# Side-chain replacements in an antibody Fv against MJ0540

The target was the uncharacterized protein MJ0540 of *Methanocaldococcus jannaschii*.

Target (residues named without a prefix): MEEIIDVKNPKEVIEYLNNIDVDEYVEIYFGRVHVEGRLMHYNDGLIRLVHEKYGIIEVEIEKILDDLLELVHSNGEKRVVLRFY

Starting Fv (heavy chain HC and light chain LC, each numbered sequentially): VH: QVQLVQSGAEVKKPGSSVKVSCKASGYTFTVYFLHWVRQAPGQGLEWIGVIVPEYDETAYNQKFKGRATITADKSTSTAYMELSSLRSEDTAVYYCARLNYDVKLREPTEDVWGQGTLVTVSS VL: QIQLTQSPSSLSASVGDRVTITCSASSSVGYIYWYQQKPGKAPKAWIYKTSNLESGVPSRFSGSGSGTDYTLTISSLQPEDFATYYCQQRSHYPLTFGGGTKVEIK

Computed backbone of the complex, before any changes:
């Protein structure tokens, strides 16, 4: 099941990330960058993703808010797409 | 058949260390998160930490940081949890558990728990 | 750290009774996971992602909730259901469990 949410305030992504489970899948699009992986850790604005090929990917979410385009969260039960203005 | 088989029970003195092993079989050891949880007699469950064996990446419950060390040996598909400076309140059954999805299918999968390892700390 | 408060801590019930166990989180979580544990055994996964029954779990079990308030319900208690039930959250470090609810025969 896919849900698309249009987000006006990019800081709302912080609240969303605080409510997803460890080991769920996250994709983040910001500027010309796409990162993805299984969530290992989200704490103090730092998200740590485990990518099958590239290993540990770290992103400081607060530093990319102005460039944030899309966050995709999937967990086998749902797929949520946050789109940023 | 997915299995987590743990090392046998241990009796330890206060101030010593214990190292519990957890051998995985029936799945690709390196691609799943492996958790450690303990249960004191008659008490609830307490999370100790997690390892991502492919990258030796760990996270710990702050309560155990400095005393707990989680490691993995990819060549033997075996994880280890070492707890140092043991106290009587560390007496518990220690479990390893795979709490993850099937990462290949990105779908929910059933949790797998080891049989537990009783560690008794007594003077 | 997210505290999970289970209620009641124990209960006595008869075969056929409807049983409801609550799990309250100190702040919002994504999902609650439920385990059944019998004496001398490792916890057994029972309900995943709040409402999904694990394979082999009887349909008399159900789970529901969102945000901070979650429940496990047994519609008609059977002899094999006497056990301790634990809730778990996986959204915030450290991962935490509720204190357990022991379901005993009356």
């Amino acid at each position: 099941m896919e849900e698309i949410i249009d987000v006006k305030n990019p800081k709302e992504v912080i609240e969303y990330l605080n409510n997803i489970d460890v080991d769920e899948y996250v994709e983040i699009y910001f500027g010309r960058v796409h990162v993805e992986g299984r969530l290992m850790h989200y704490n103090d604005g730092l998200i740590r993703l485990v990518h099958e090929k590239y290993g540990i990917i770290e992103v400081e979410i607060e530093k990319i808010l102005d460039d944030l385009l899309e966050l995709v969260h999937s967990n086998g039960e749902k797929r949520v797409v946050l789109r940023f203005y | 058949q997915v299995q987590l088989v743990q090392s046998g029970a241990e009796v330890k003195k206060p101030g010593s260390s214990v190292k519990v092993s957890c051998k995985a079989s029936g799945y690709t050891f390196t691609v799943y998160f492996l958790h450690w949880v303990r249960q004191a007699p008659g008490q609830g469950l307490e999370w100790i930490g997690v390892i991502v064996p492919e990258y030796d990446e760990t996270a710990y419950n702050q309560k155990f940081k400095g005393r707990a060390t989680i490691t993995a040996d990819k060549s033997t598909s075996t994880a280890y949890m070492e707890l140092s400076s043991l106290r009587s309140e560390d007496t518990a059954v220690y479990y390893c558990a795979r709490l993850n999805y099937d990462v290949k299918l990105r779908e929910p999968t059933e949790d797998v728990w080891g049989q537990g390892t009783l560690v008794t700390v007594s003077s | 750290q997210i505290q999970l408060t289970q209620s009641p801590s124990s209960l006595s019930a008869s075969v056929g009774d409807r049983v409801t166990i609550t799990c309250s989180a100190s702040s919002s979580v994504g999902y609650i996971y439920w385990y059944q544990q019998k004496p001398g055994k490792a916890p057994k996964a029972w309900i995943y992602k709040t409402s999904n029954l694990e394979s082999g779990v009887p349909s008399r079990f159900s789970g529901s909730g969102s945000g901070t308030d979650y429940t496990l319900t047994i519609s008609s208690l059977q002899p094999e259901d006497f056990a301790t039930y634990y809730c778990q959250q996986r959204s915030h470090y450290p991962l935490t469990f509720g204190g357990g609810t022991k379901v005993e025969i009356k």

All structures and binding effects described here were predicted, not measured.

## Mutant 1

The starting design, the first template, received HC Y55F, HC L105K and LC Y93L. HC Tyr55 had hydrogen-bonded to the His51 and Glu52 backbone, and LC Tyr93 to the Met40 backbone; HC Leu105 had no lasting contact.

The combination was expected to help and became the template. Those bonds disappeared, but HC Phe55 lay against Val50, Lys53 and Gly55, and LC Leu93 against Val22 and His41. Nonpolar packing apparently sufficed.

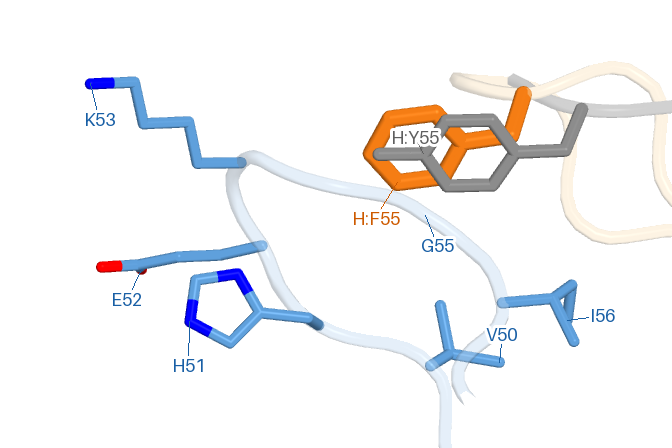
HC Y55F near Val50, His51 and Glu52, with the old side chain gray, the new orange and target residues blue. Only one of the repeated predictions is pictured each time, with dashes for its possible hydrogen bonds; the text goes by what most predictions agree on, which may be fewer bonds.

## Mutant 2

HC F33Y, F55Y and D111V came next. HC Phe33 had touched Val22, Asp23, Arg38, Met40 and Val50, HC Phe55 the Lys53 loop, and HC Asp111 nothing consistently.

These were expected to hurt. Both tyrosines gained backbone hydrogen bonds, HC Tyr33 with Leu39, perhaps without repaying the cost of removing water from their hydroxyls.

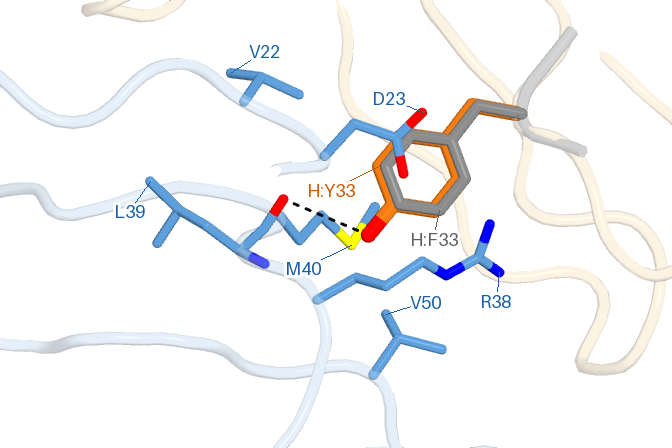
HC F33Y beside Arg38, Leu39 and Met40.

## Mutant 3

HC V52F and LC H92Y enlarged residues touching Val50 and Asn18, respectively.

The pair was expected to hurt binding. LC Tyr92 preserved the Asn18 contacts and HC Phe52 reached Glu52, but HC Phe33 lost Val22 and Arg38, suggesting crowding between the HC rings.

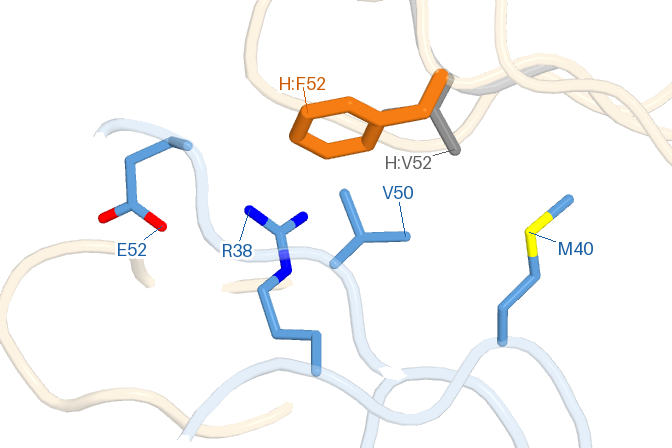
HC V52F near Val50 and Glu52.

## Mutant 4

HC N100Y, LC V29Y and LC S91I replaced residues that, respectively, grazed Asp23, bonded through the backbone to Asn19, and hydrogen-bonded to Asp21.

Considerable harm was expected. Both tyrosines only brushed the target, while LC Ile91 met Asn18 and lacked the Asp21 bond. Losing two polar links probably contributed.

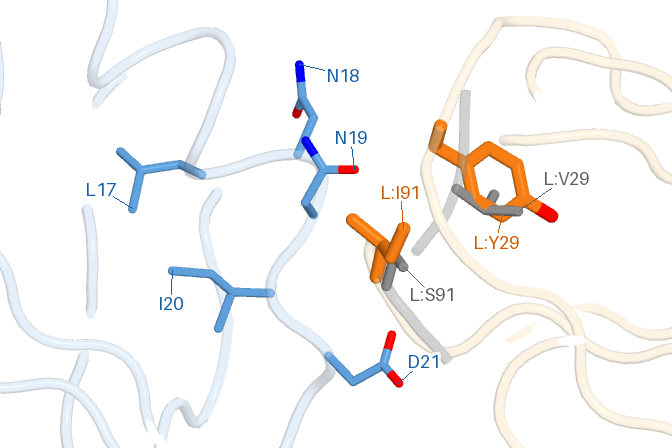
LC S91I and V29Y near Asn18, Asn19 and Asp21.

## Mutant 5

HC F33W and F55Y altered two rings contacting Val50, while HC K104E reversed a charge with no regular partner.

No appreciable change was expected. HC Trp33 added Leu39, and HC Tyr55 regained its backbone bonds but left Lys53. The effects may have been small or offsetting.

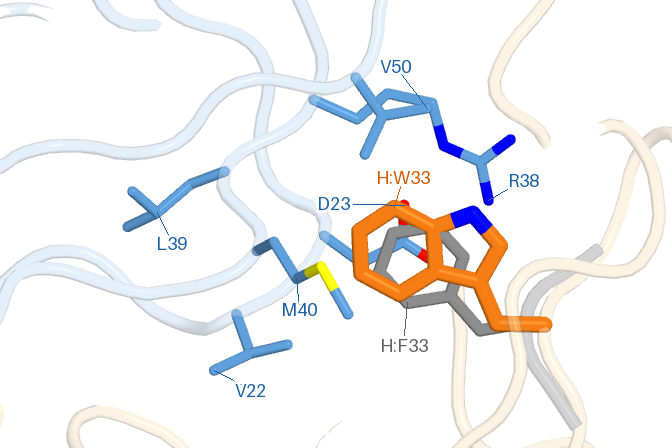
HC F33W beside Leu39, Met40 and Val50.

## Mutant 6

HC N100K accompanied HC R106M. The asparagine had skimmed Asp23; the arginine had touched Tyr25 and shared a backbone bond with Gly76, close to Arg79.

This was expected neither to help nor to hurt. Neither new residue held a contact, but relief of repulsion from Arg79 possibly compensated.

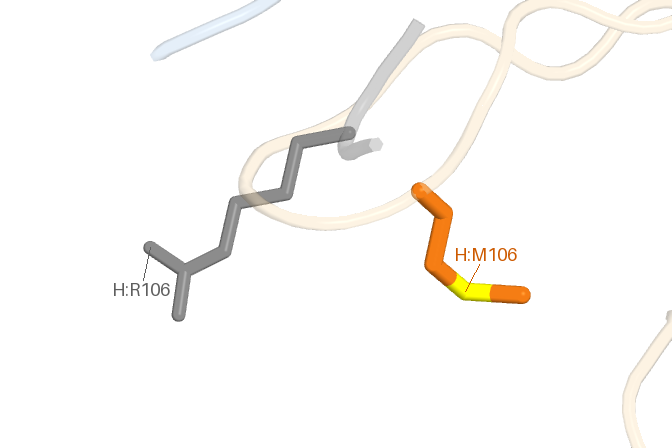
HC R106M, with the old binder overlaid on the new pose and no target residue near enough to draw.

## Mutant 7

HC F33Y was paired with HC V103I; both original residues leaned on Arg38.

The replacements were expected to hurt. HC Ile103 retained Arg38, whereas HC Tyr33 bonded to the Leu39 backbone and lost Met40, again casting suspicion on the hydroxyl.

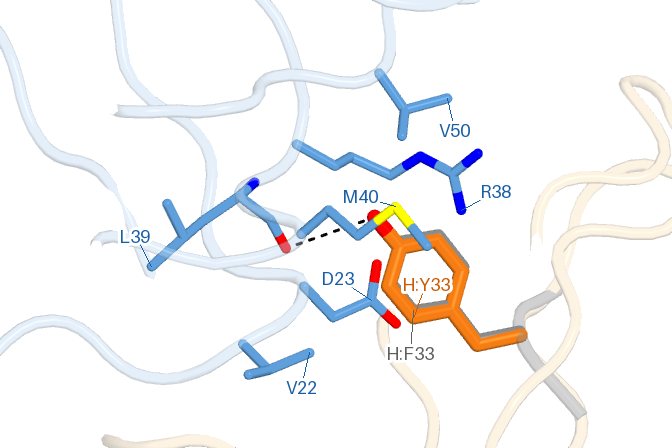
HC F33Y near Leu39 and Met40.

## Mutant 8

LC G30L and Y31A replaced a glycine brushing Asn19 and Asp21 and a tyrosine hydrogen-bonded to Asn75.

They were expected to hurt greatly. LC Leu30 touched Asn19, but the Asn75 bond vanished, as did the bond from LC Ser28 to Asn19. Replacing glycine may also have strained the loop.

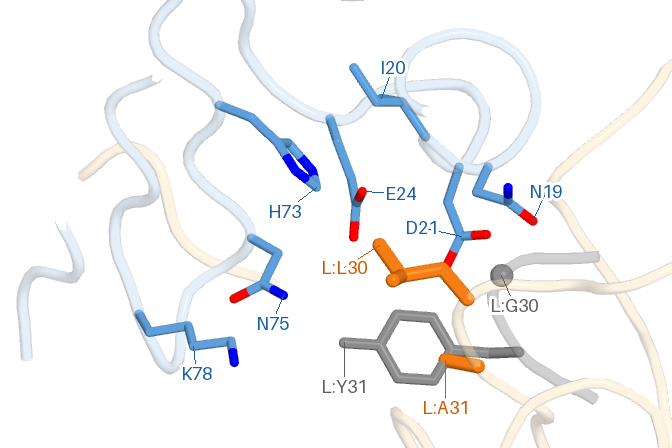
LC G30L and Y31A near Asn19, Asp21 and Asn75.

## Mutant 9

HC N100H, LC R90I and LC S91N changed one residue grazing Asp23 and two contacting Asp21.

A large loss of binding was expected. HC His100 had no stable partner, yet LC Ile90 kept its contacts and LC Asn91 added hydrogen bonds. Elsewhere, HC Glu57 lost its Arg48 salt bridge. The contacts did not readily explain so large an effect.

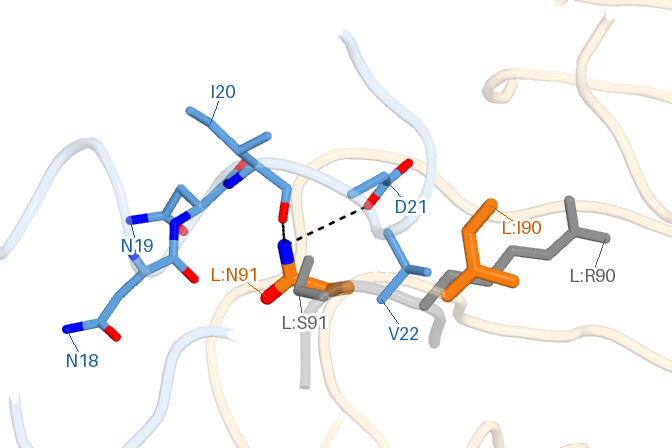
LC S91N and R90I beside Asn19, Asp21 and Val22.

## Mutant 10

HC F55Y and LC L93Y restored tyrosines at sites touching Val50 and His41, respectively; HC E57D shortened the partner of Arg48.

Binding was expected to stay level. The salt bridge survived and both tyrosines recovered their backbone bonds, which apparently offered little net advantage.

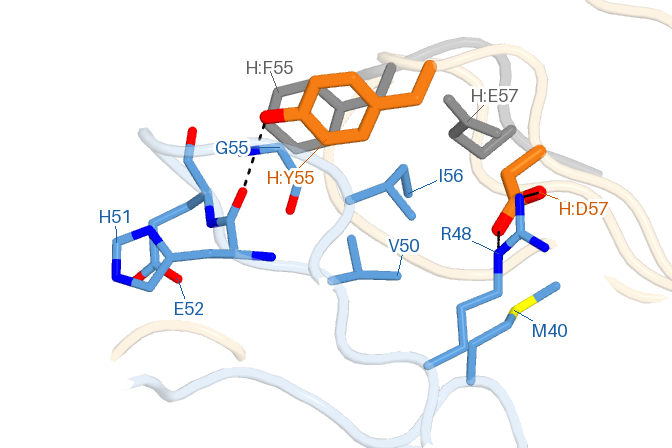
HC F55Y and E57D near Arg48, Val50 and Ile56.

## Mutant 11

HC F33Y and F55Y, at the rings touching Val50, were joined by HC N100D, bordering Asp23.

The set was expected to hurt. Both hydroxyls found backbone partners, and HC Asp100 bridged to Arg38 but approached the negative Asp23. Repulsion may have compounded the cost of HC Tyr33.

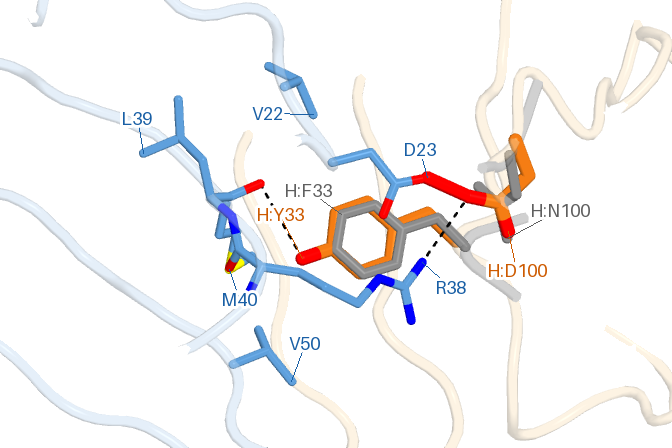
HC F33Y and N100D near Asp23 and Arg38.

## Mutant 12

HC F33W enlarged the ring against Met40, while HC L99G and D111P replaced CDR-H3 residues without persistent contacts.

Expected to help, this mutant became the template. HC Trp33 added Leu39, although HC Glu57 lost its salt bridge. Since tryptophan had brought no net gain in mutant 5, altered loop flexibility may have contributed.

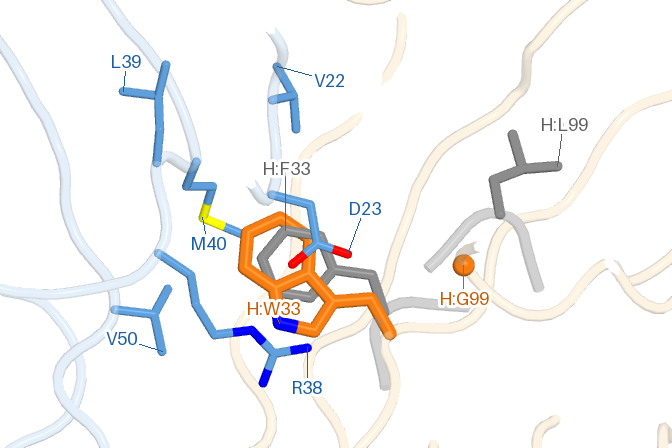
HC F33W and L99G with Arg38, Leu39 and Met40.

## Mutant 13

HC W33Y, F55Y and E107D changed residues that covered the Met40 patch, met the Lys53 loop and grazed Gly76, respectively.

Together they were expected to hurt. HC Asp107 still grazed Gly76 and both tyrosines bonded to backbone, but HC Tyr33 gave up Met40 and Val50, probably a poor exchange.

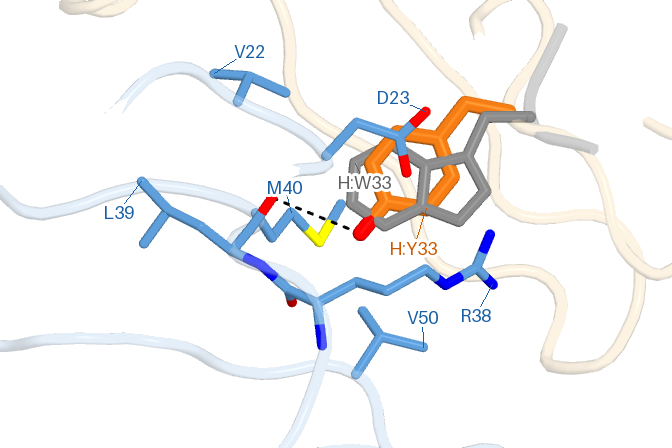
HC W33Y beside Arg38, Met40 and Val50.

## Mutant 14

HC W33Y, on the same patch, came with LC G30F, where glycine had skimmed Asn19.

Harm was expected. LC Phe30 reached Tyr16, Asn19 and Ile20, and HC Tyr33 retained Met40 and Val50. Losing those two contacts therefore seemed insufficient to explain every HC Tyr33 result.

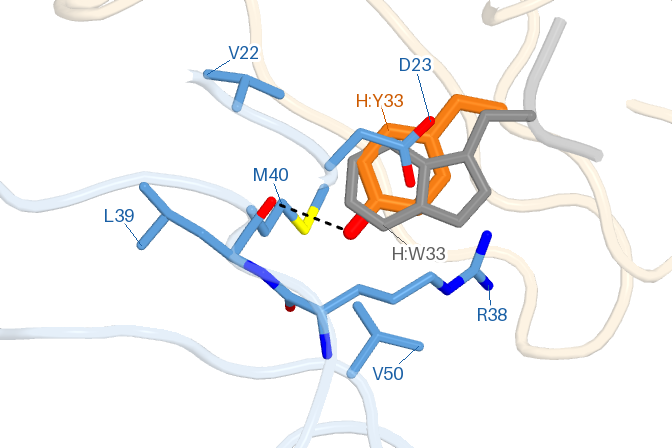
HC W33Y near Leu39, Met40 and Val50.

## Mutant 15

HC V103P replaced a residue touching Tyr25 and Arg38, and HC E110R one lacking a steady partner.

The pair was expected to help and was carried into the template. HC Pro103 touched only Arg38, and HC Arg110 remained unengaged. With no contacts gained, loop stiffening or distant attraction to the acidic target were plausible causes.

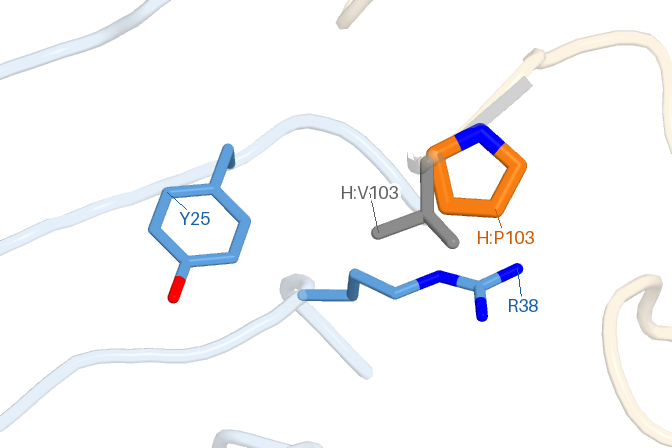
HC V103P beside Tyr25 and Arg38.

## Mutant 16

HC W33Y was combined with HC R106G and LC R90K. The tryptophan had covered Met40, HC Arg106 had engaged Tyr25, Glu27, Ser74 and Gly76, and LC Arg90 had contacted Asp21 and Val22.

This was expected to hurt. LC Lys90 preserved its contacts, but HC Gly106 kept only the Gly76 bond and HC Tyr33 lost Met40. The tyrosine or the missing Glu27 salt bridge could have been responsible.

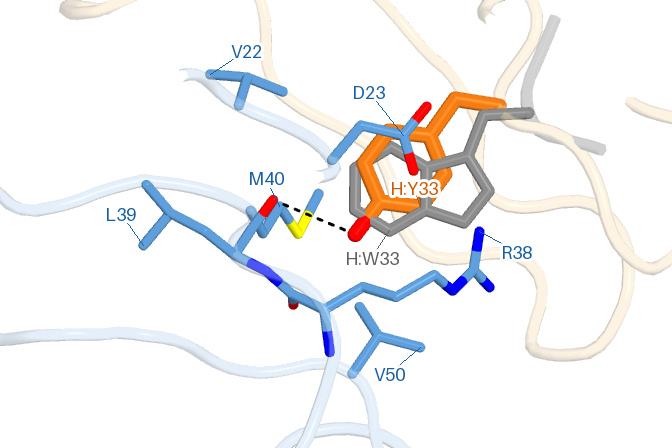
HC W33Y near Arg38, Leu39 and Met40.

## Mutant 17

The replacements were HC Y101N, LC G30S and LC Y33K. HC Tyr101 had contacted Asp23, Glu24, Tyr25 and Ser74; LC Gly30 had brushed Asn19; LC Tyr33 had hydrogen-bonded to Asp21.

They were expected to hurt severely. The Fv shifted, HC Asn101 bonded to Arg38 and LC Ser30 to Asn19, and LC Lys33 held no contact. Removing both rings probably unsettled the docking.

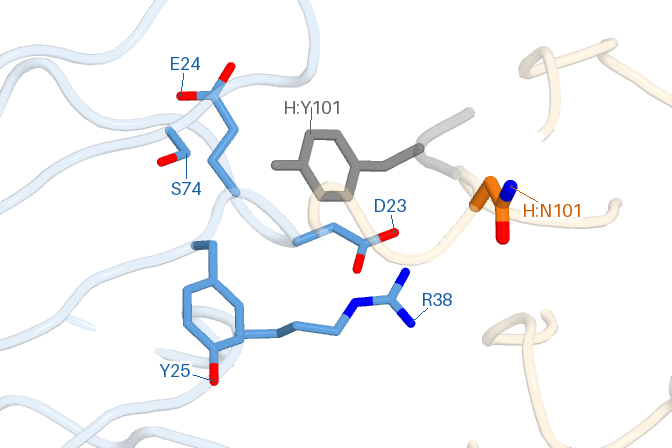
HC Y101N among Asp23, Glu24, Tyr25 and Arg38.

## Mutant 18

HC Y101K removed the ring against Asp23 and Glu24, while LC S28Q and S91Q lengthened the hydrogen-bond partners of Asn19 and Asp21.

Little difference was expected. HC Lys101 and LC Gln28 made only glancing contacts, but LC Gln91 kept the Asp21 bond and added Asn19 and Ile20, possibly compensating.

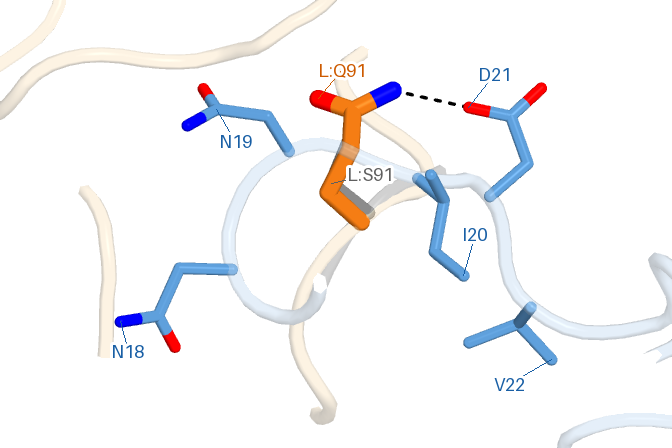
LC S91Q beside Asn19, Ile20 and Asp21.

## The resulting design

Mutant 15 was the best overall, with predicted binding far better than at the start. It carried HC F33W, Y55F, L99G, V103P, L105K, E110R and D111P, plus LC Y93L.

Final Fv: VH: QVQLVQSGAEVKKPGSSVKVSCKASGYTFTVYWLHWVRQAPGQGLEWIGVIVPEFDETAYNQKFKGRATITADKSTSTAYMELSSLRSEDTAVYYCARGNYDPKKREPTRPVWGQGTLVTVSS VL: QIQLTQSPSSLSASVGDRVTITCSASSSVGYIYWYQQKPGKAPKAWIYKTSNLESGVPSRFSGSGSGTDYTLTISSLQPEDFATYYCQQRSHLPLTFGGGTKVEIK

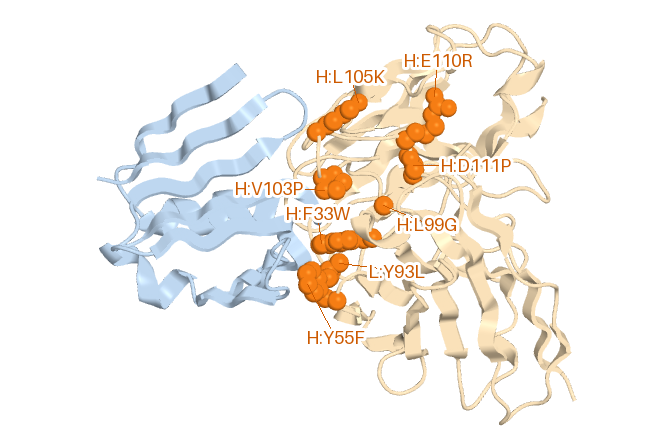
The final complex, with the target pale blue, the binder pale orange and changed side chains as orange spheres.

## What the target favored

The predictions favored tryptophan or phenylalanine at HC 33, against the patch around Met40 and Val50. Every mutant with tyrosine there fared worse despite added hydrogen bonds, although that replacement was never tested alone. HC 55 accepted either phenylalanine or tyrosine, and LC 93 leucine or tyrosine.

On the polar surface, they favored keeping hydrogen-bond donors at LC 33 and LC 91 for Asp21, and LC Tyr31 for Asn75. HC Tyr101 and HC Arg106 made many contacts but appeared replaceable in some combinations. Prolines in CDR-H3 accompanied two gains, suggesting that loop shape mattered.

Added bulk at HC 52, LC 29 or LC 30 appeared best avoided, as did removing HC Tyr101 and LC Tyr33 together. Because replacements always came in groups, each preference remained an inference.